Target, the HPt (histidine-containing phosphotransfer) domain-containing protein of Salinibacter ruber: MSSSDASECSSSLLESIDEAPSLRIDTLRQLARDLDVERLDAPIMQRIVGRFLDNAREAVPALMQAVAEGEWSEAAGVAHRIKGGAAHVGAVALLEAGRAVERGVEDERFDQVRHVAAALPELLARADAQLREAVGPLPE

Starting binder, a 114-residue nanobody: QVQLQESGGGLVQAGGSLRLSCAASGSTFDINIMGWYRQAPGKQREFVAISVFGGTIYAGSVKGRFTISRDNAKNTVYLQMNSLEPEDTAVYYCNVLNGSGHYWGQGTQVTVSA

This is the structural model for those sequences.
């Protein structure tokens, strides 16, 4: 049924992303426990979140460039990195977007991939704001 | 599953250097966070250094003296420890977080004599 799934409108990928919460706080709490820290606002949590956001700020434009150039294998690779990082910090909307790009490339649904890629800057801005609210000020 | 094997510990004089290695095997394709922790006798385990999201984070007590590095081709993380002090004496543990879990090595003893 992959052919019929590929012919569905691009809104199905975007609807999944729009319905996902921006941040899953329990994921951040589990990360803190895994690192033996008691509070989400501990400096190590702030630095880890800061590194995630720095990485994502570089990855989002790289993904958008790859999509614009039709470099689909590269786009899926960058999306995989965004998905992996987002999973660790609970950035669910970015995680779902990365998953959608990977699946869209695999299924050759490139117009839907373009629509997801175009949404990434807003999704990153939302994740940035919510992560800062959860862990406090980020180091430079 | 990820399996971790540390090596490189030992006895060294204050001011000396050691290099720890931690080789990861198993399901390693999605490892995003690798690091080093240590536990001295009678103390809680503490963070030393983490390789995370294309960057590094160090505990304040080791910054400038210790360097973490990663060889993705070998799935190996290293801790170069310079200017060692007696207070660095501890069991050093490798740690890996991936999408499915949190994994620890068996530890390697580092002893710094005055």
């Amino acid at each position: 049924m992959s052919s019929s799934d590929a012919s569905e409108c691009s809104s199905s990928l975007l609807e999944s992303i729009d319905e996902a919460p921006s941040l899953r706080i329990d994921t951040l709490r589990q990360l803190a426990r895994d690192l033996d820290v008691e509070r989400l606002d501990a400096p190590i949590m702030q630095r880890i979140v800061g590194r995630f956001l720095d990485n994502a700020r570089e990855a989002v434009p790289a993904l958008m460039q790859a999509v614009a150039e039709g470099e689909w294998s590269e786009a899926a690779g960058v999306a995989h990195r965004i998905k992996g990082g987002a999973a660790h910090v609970g950035a669910v909307a970015l995680l779902e977007a990365g998953r959608a790009v990977e699946r869209g490339v695999e299924d050759e649904r490139f117009d839907q991939v373009r629509h997801v890629a175009a949404a990434l800057p807003e999704l990153l801005a939302r994740a940035d704001a919510q992560l800062r609210e959860a862990v406090g000020p980020l180091p430079e | 599953q990820v399996q971790l094997q540390e090596s490189g510990g030992g006895l060294v004089q204050a001011g000396g250097s050691l290099r720890l290695s931690c080789a990861a095997s198993g399901s390693t394709f999605d490892i995003n966070i690798m690091g080093w922790y240590r536990q001295a006798p009678g103390k809680q385990r503490e963070f030393v250094a983490i390789s995370v999201f294309g960057g590094t984070i160090y505990a304040g007590s080791v910054k400038g003296r210790f360097t973490i590095s990663r060889d993705n081709a070998k799935n190996t993380v290293y801790l170069q420890m310079n200017s060692l002090e007696p207070e660095d004496t501890a069991v050093y543990y490798c740690n890996v977080l991936n999408g499915s879990g949190h994994y620890w090595g068996q530890g390697t003893q580092v002893t710094v004599s005055a």

The site is mostly helical. The target offers hydrophobic side chains (Leu35, Ile44, Ile48, Phe52, Val89) alongside acidic Asp34 and Asp36, basic Arg47 and Arg51, and His88. Numbering runs sequentially along each chain, without an antibody scheme.

All structures and binding outcomes here are computed rather than measured. Each variant makes swaps in the best binder so far, called the reference.

Q: Judge the p.Val52Ile variant: does predicted binding drop?

A: Yes, it drops. In the binder's CDR2, Val52 rests against target Arg51. Isoleucine adds only one carbon, yet the variant has no reliable pose, so contacts cannot explain the loss. The starting design remains the reference.

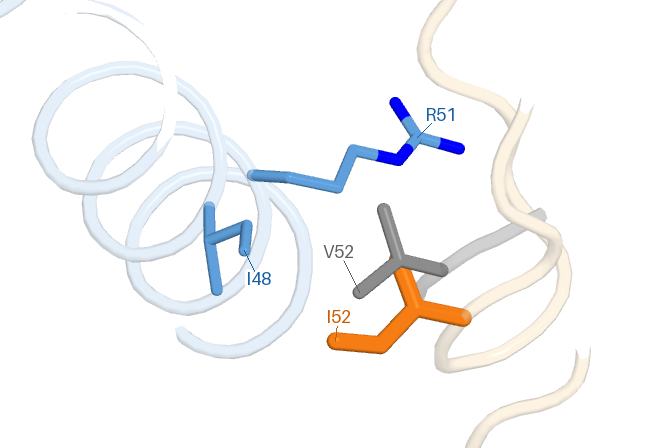
The p.Val52Ile swap near target Ile48 and Arg51, with the old side chain gray, the new orange and target residues blue. Here and below, any dashes link polar atoms that lie close in one sampled model; the description keeps to bonds found in a majority of the models.

Q: Suppose p.Asn32His/p.Val52Tyr/p.Phe53Leu were present. Would this be a poorer binder?

A: Yes, a far poorer one is predicted. In the reference, CDR1's Asn32 hydrogen-bonds to target His88, while CDR2's Phe53 nestles among target Arg51, Phe52, Gly85, His88 and Val89. The variant cannot be placed with confidence, and no single swap can take the blame.

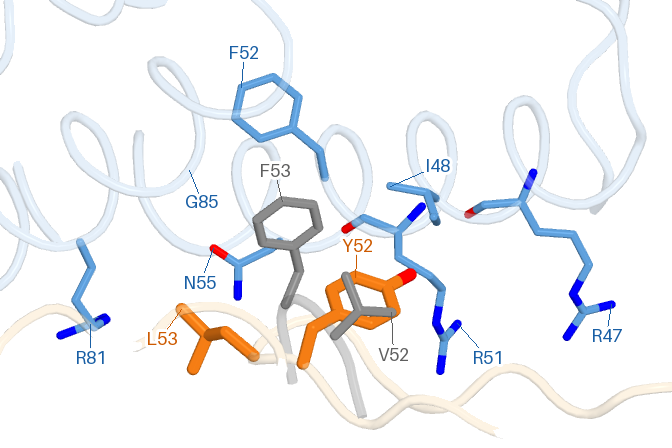
The p.Val52Tyr and p.Phe53Leu swaps, overlaid on the earlier pose near target Arg51 and Phe52.

Q: Would you expect p.Ile50Leu to destabilise the complex?

A: No, it is predicted to be greatly stabilised. CDR2's Ile50 only grazes target Leu35 and Ile44, whereas leucine packs against both and reaches target Ile48. Branching farther from the backbone probably fits this hydrophobic patch better. This variant becomes the reference.

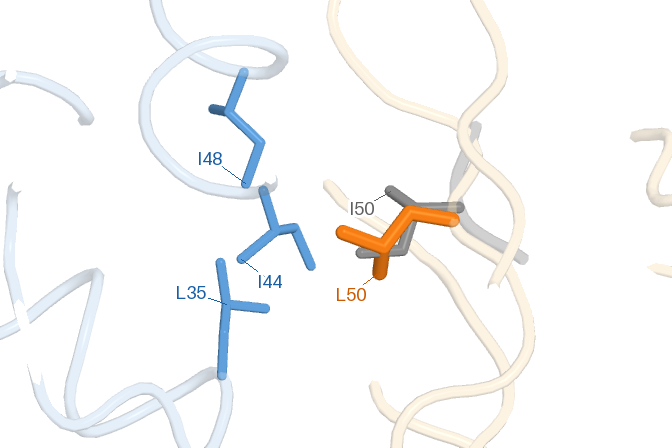
The p.Ile50Leu swap beside target Leu35, Ile44 and Ile48.

Q: In this reference, is p.Val52Ile neutral for binding?

A: No, it is predicted to be beneficial, and it is kept. Binder Val52 now merely brushes target Ile48 and Arg51, and isoleucine makes firm contact with Ile48, although binder Leu50 loses its packing on target Ile44. The same swap hurt alongside binder Ile50, so its value depends on its neighbour.

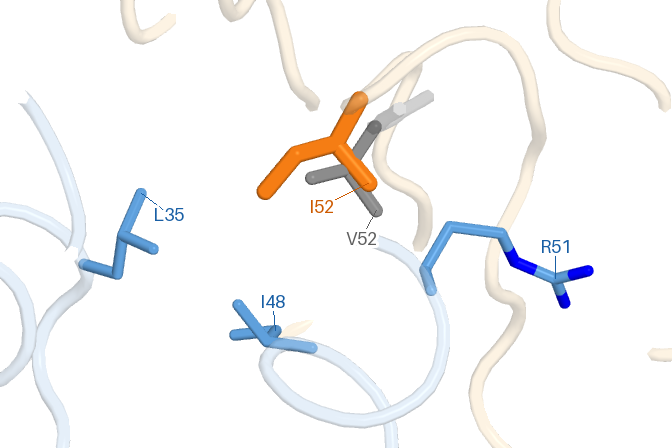
The p.Val52Ile swap with target Leu35, Ile48 and Arg51.

Q: Does p.Phe53Tyr/p.Tyr58Asp/p.His102Arg show enhanced affinity over the reference?

A: No, predicted affinity is greatly diminished. The swaps add a hydroxyl to binder Phe53, put an acid where the binder's backbone bonds to target Arg47, and replace the CDR3 histidine that holds target Asp34. Without a trustworthy pose, the cause stays open.

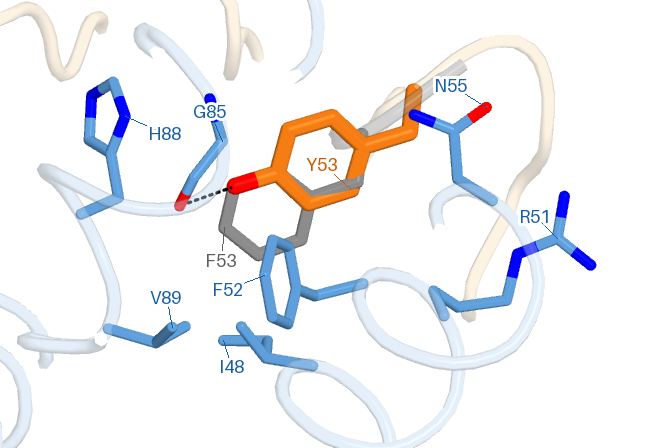
The p.Phe53Tyr swap among target Arg51, Phe52 and His88.

Q: Judge p.Asn95Asp: does modelled binding drop?

A: Yes, steeply. CDR3's Asn95 hydrogen-bonds to the backbone of target Asp34. Aspartate lacks the amide donor and brings negative charge toward an acidic residue. Either could explain the loss, though no dependable pose emerges to check.

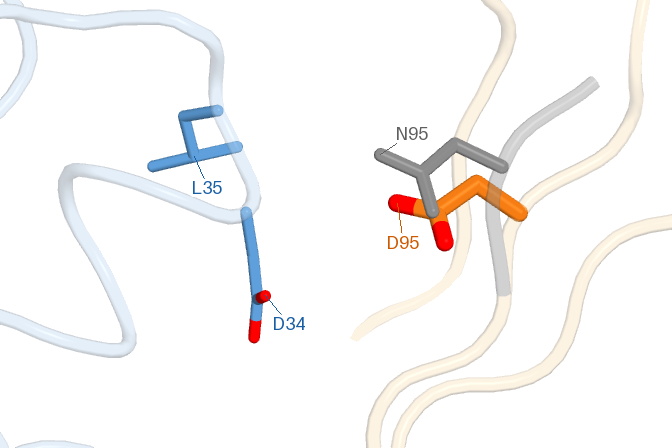
The p.Asn95Asp swap near target Asp34 and Leu35.

Q: Suppose the binder carried p.Leu50His. Would it bind more poorly?

A: Yes, much more poorly, by prediction. Binder Leu50 lies against target Leu35 and Ile48, and the histidine variant finds no convincing placement. A polar ring probably suits this oily patch badly.

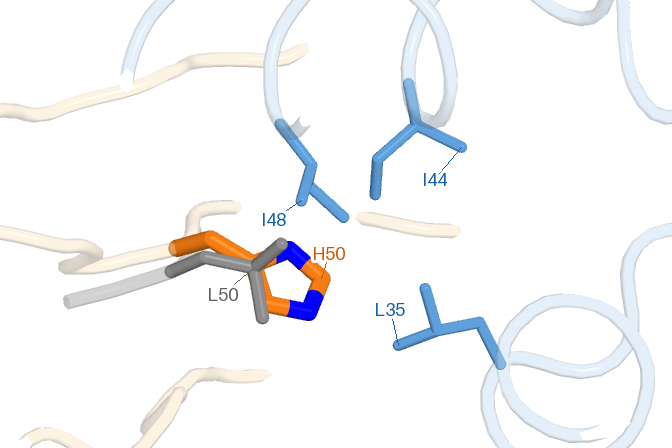
The p.Leu50His swap facing target Leu35, Ile44 and Ile48.

Q: Would you expect p.Asn32Asp to destabilise the complex?

A: No, computed stability stays about the same. The similarly shaped aspartate preserves both the hydrogen bond and the packing with target His88. The reference keeps Asn32.

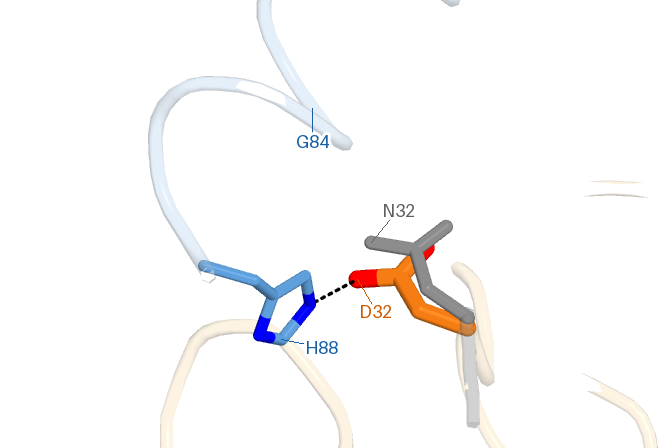
The p.Asn32Asp swap beside target Gly84 and His88.

Q: Is p.Thr56Gln/p.Tyr58Phe/p.Asn98Arg neutral as far as binding goes?

A: No, it is predicted to be very detrimental. The swapped CDR2 and CDR3 positions keep their contacts, but others shift. Binder Asn32 loses its hydrogen bond to target His88, and framework Tyr37 loses its bond and packing with target Leu35. A new bond from the backbone of binder Phe53 to target Asn55 apparently cannot compensate.

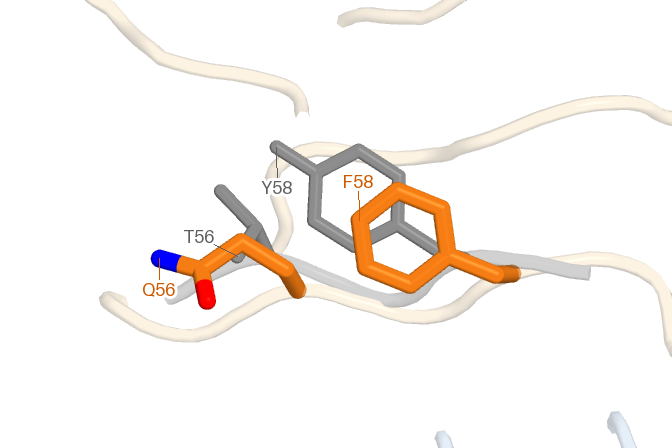
The p.Thr56Gln and p.Tyr58Phe swaps, with no target residue near enough to draw.

Q: Does p.Asp30Ser/p.Asn32Asp/p.Ser100Pro enhance affinity over the reference?

A: Yes, predicted affinity is enhanced, and all three swaps carry forward. Contacts do not explain why: binder position 30 gives up a faint touch on target His80, position 32 holds target His88 as before, and position 100 has no lasting contact. Proline might stiffen CDR3, but only p.Asn32Asp has been tried alone, and it was neutral.

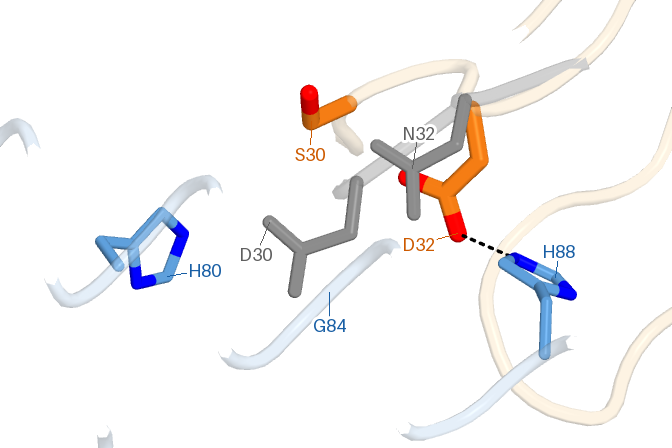
The p.Asp30Ser and p.Asn32Asp swaps near target His80, Gly84 and His88.

Q: Judge p.Phe29Ser/p.Asp32Leu/p.His102Asn: does computed binding drop?

A: Yes, it drops. Binder Leu32 touches target Gly84 and His88, but the hydrogen bond there is gone, and binder positions 95 and 102 lose their bonds to the backbone of target Asp34. These losses may outweigh gains such as a bond from binder Ser30 to target His80. Binder position 29 makes no steady contact either way.

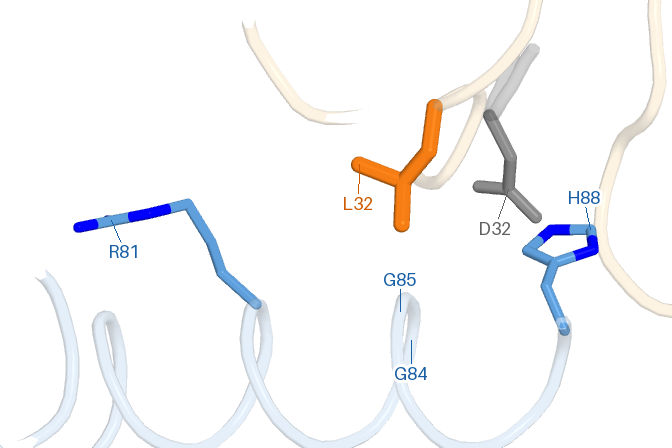
The p.Asp32Leu swap with target Arg81, Gly84, Gly85 and His88.

Q: Suppose p.Leu50Ile/p.Ile52Val/p.His102Lys were present. Would this become a poorer binder?

A: Yes, a far poorer one in the model. Two earlier gains are reversed, with binder position 50 shifting from target Ile48 to Ile44. Binder Lys102 still leans on target Asp34 but, despite its opposite charge, loses histidine's hydrogen bonds. Both effects may contribute.

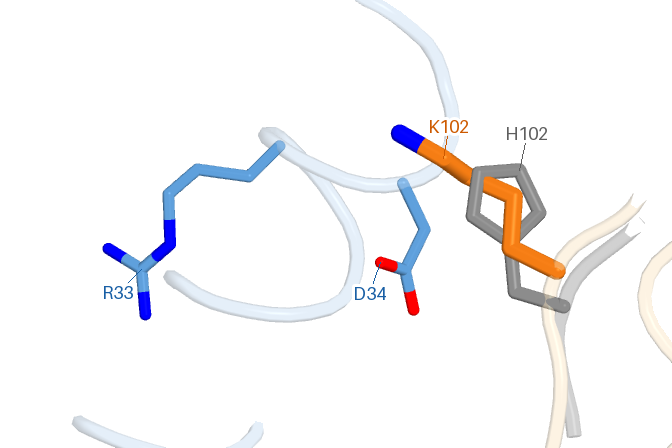
The p.His102Lys swap beside target Arg33 and Asp34.

Q: Would you expect p.Phe53Asn/p.Gly54Asp/p.Tyr58Phe to destabilise the complex?

A: Yes, severe destabilisation is predicted. CDR2 loses its ring at position 53 and a flexible glycine that skims target Arg51 and Asn55. No credible pose remains, and this variant alone cannot separate the three swaps.

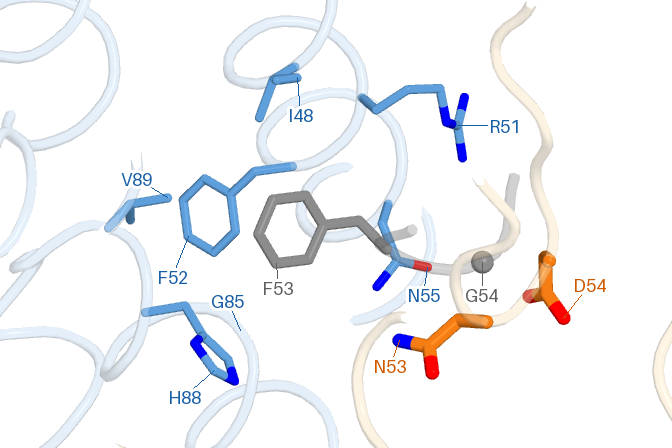
The p.Phe53Asn and p.Gly54Asp swaps, overlaid on the earlier pose near target Arg51, Phe52 and Asn55.

Q: Is p.Phe53Ile a neutral change for binding?

A: No, it is modelled as highly detrimental. Binder Phe53 spans target Arg51 and Phe52 on one side and target Gly85, His88 and Val89 on the other. Isoleucine leaves the pose uncertain, suggesting that hydrophobicity without the broad, flat ring is insufficient.

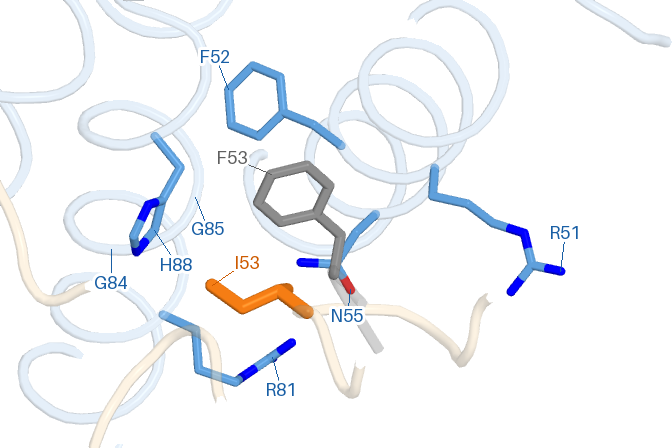
The p.Phe53Ile swap among target Arg51, Phe52, Gly85 and His88.

Q: Does p.Phe53Asn alone enhance affinity over the reference?

A: No, expected affinity is sharply diminished. A small polar amide probably cannot replace the ring's packing, and no reliable pose is found. This swap needs no help from its earlier companions to cause a large loss.

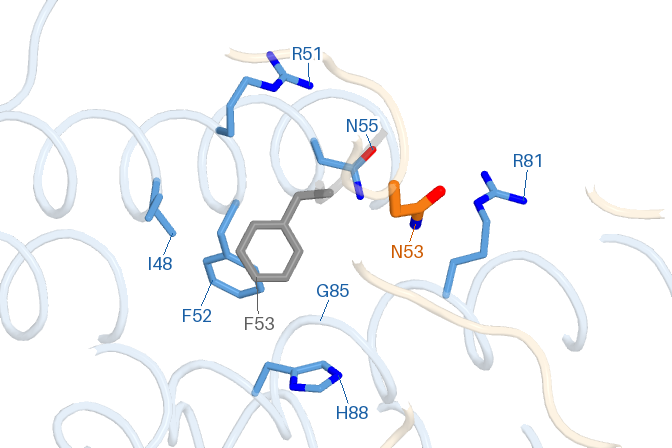
The p.Phe53Asn swap, overlaid on the earlier pose by target Phe52 and His88.

Q: Judge p.Phe53Ser: does predicted binding drop?

A: Yes, a long way. Serine would presumably leave empty most of the space between target Phe52 and His88, though the variant's placement is too doubtful to show this.

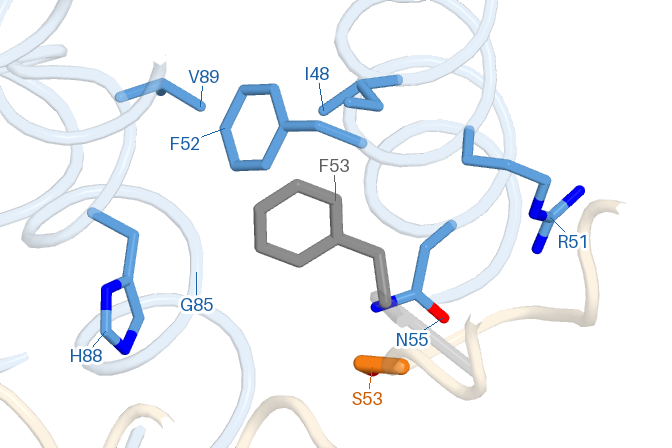
The p.Phe53Ser swap, overlaid on the earlier pose by target Phe52, His88 and Val89.

Q: Suppose p.Ile33His were present. Would binding be poorer?

A: Yes, it is predicted to be far poorer. CDR1's Ile33 presses against target His88. A polar, rigid ring may fit badly there or disturb the loop, but there is no secure pose to tell which.

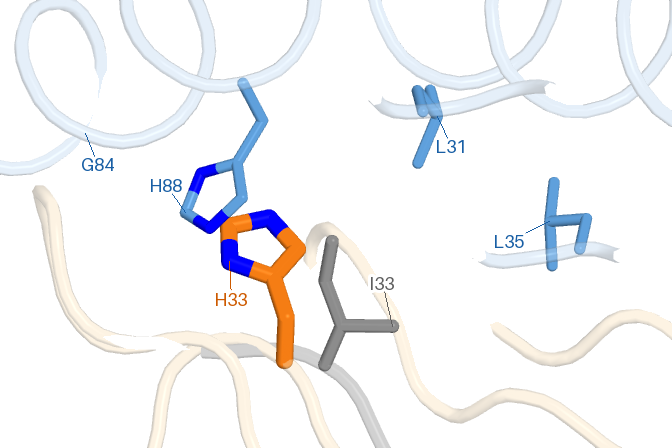
The p.Ile33His swap near target Leu31, Leu35, Gly84 and His88.

Q: Would you expect p.Phe53His to destabilise the complex?

A: Yes, the modelled complex is strongly destabilised. Histidine is flat and aromatic, yet it gives no convincing pose. The surface around target Phe52 and Val89 seems to need phenylalanine's size and nonpolar character too.

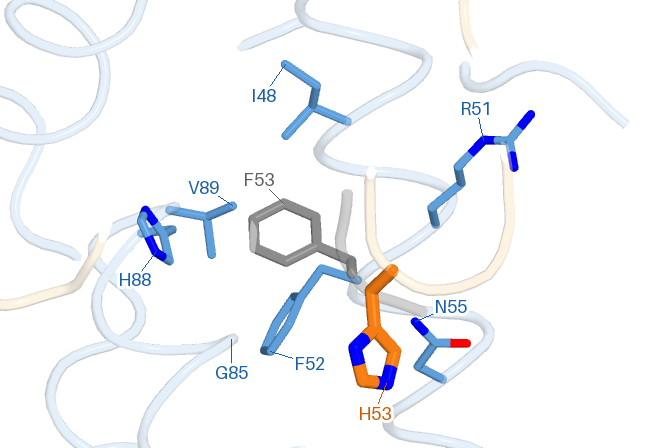
The p.Phe53His swap among target Arg51, Phe52, His88 and Val89.

The best design overall is p.Asp30Ser/p.Asn32Asp/p.Ile50Leu/p.Val52Ile/p.Ser100Pro, which has a confidently modelled interface and is predicted to bind far better than the start.

Its sequence: QVQLQESGGGLVQAGGSLRLSCAASGSTFSIDIMGWYRQAPGKQREFVALSIFGGTIYAGSVKGRFTISRDNAKNTVYLQMNSLEPEDTAVYYCNVLNGPGHYWGQGTQVTVSA

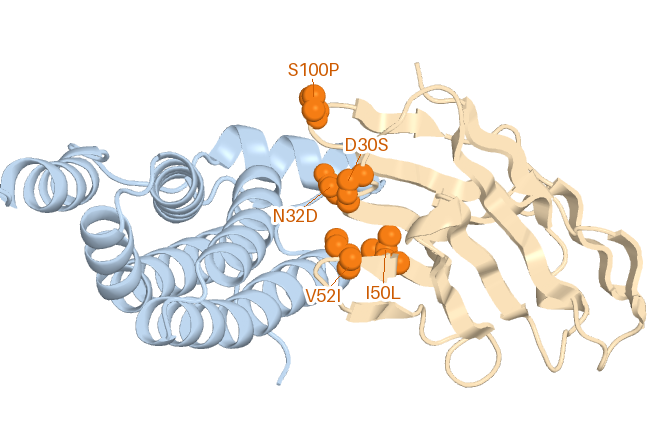
The final complex, with the target pale blue, the binder pale orange and side chains that differ from the start as orange spheres.

Against this target, the predictions favor a closely fitted hydrophobic CDR2. Binder Phe53 is central, since every replacement fares far worse, although leucine and tyrosine appear only with other swaps. Leucine is preferred at binder position 50 and, once it is there, isoleucine at 52, both meeting target Ile48.

Around that centre, they favor specific hydrogen bonds. Binder position 32 takes aspartate or asparagine to bond with target His88, with binder Ile33 packing alongside, while binder Asn95 and His102 hold the backbone of target Asp34. The unaltered framework contributes too, with Tyr37 on target Leu35, Phe47 on target Ile44, and Arg45 forming a salt bridge to target Asp36.

They disfavor histidine at binder positions 33, 50 and 53, and aspartate at 95. Every variant replacing binder His102 also loses, even with a positive charge to offer target Asp34, though none tests that position alone.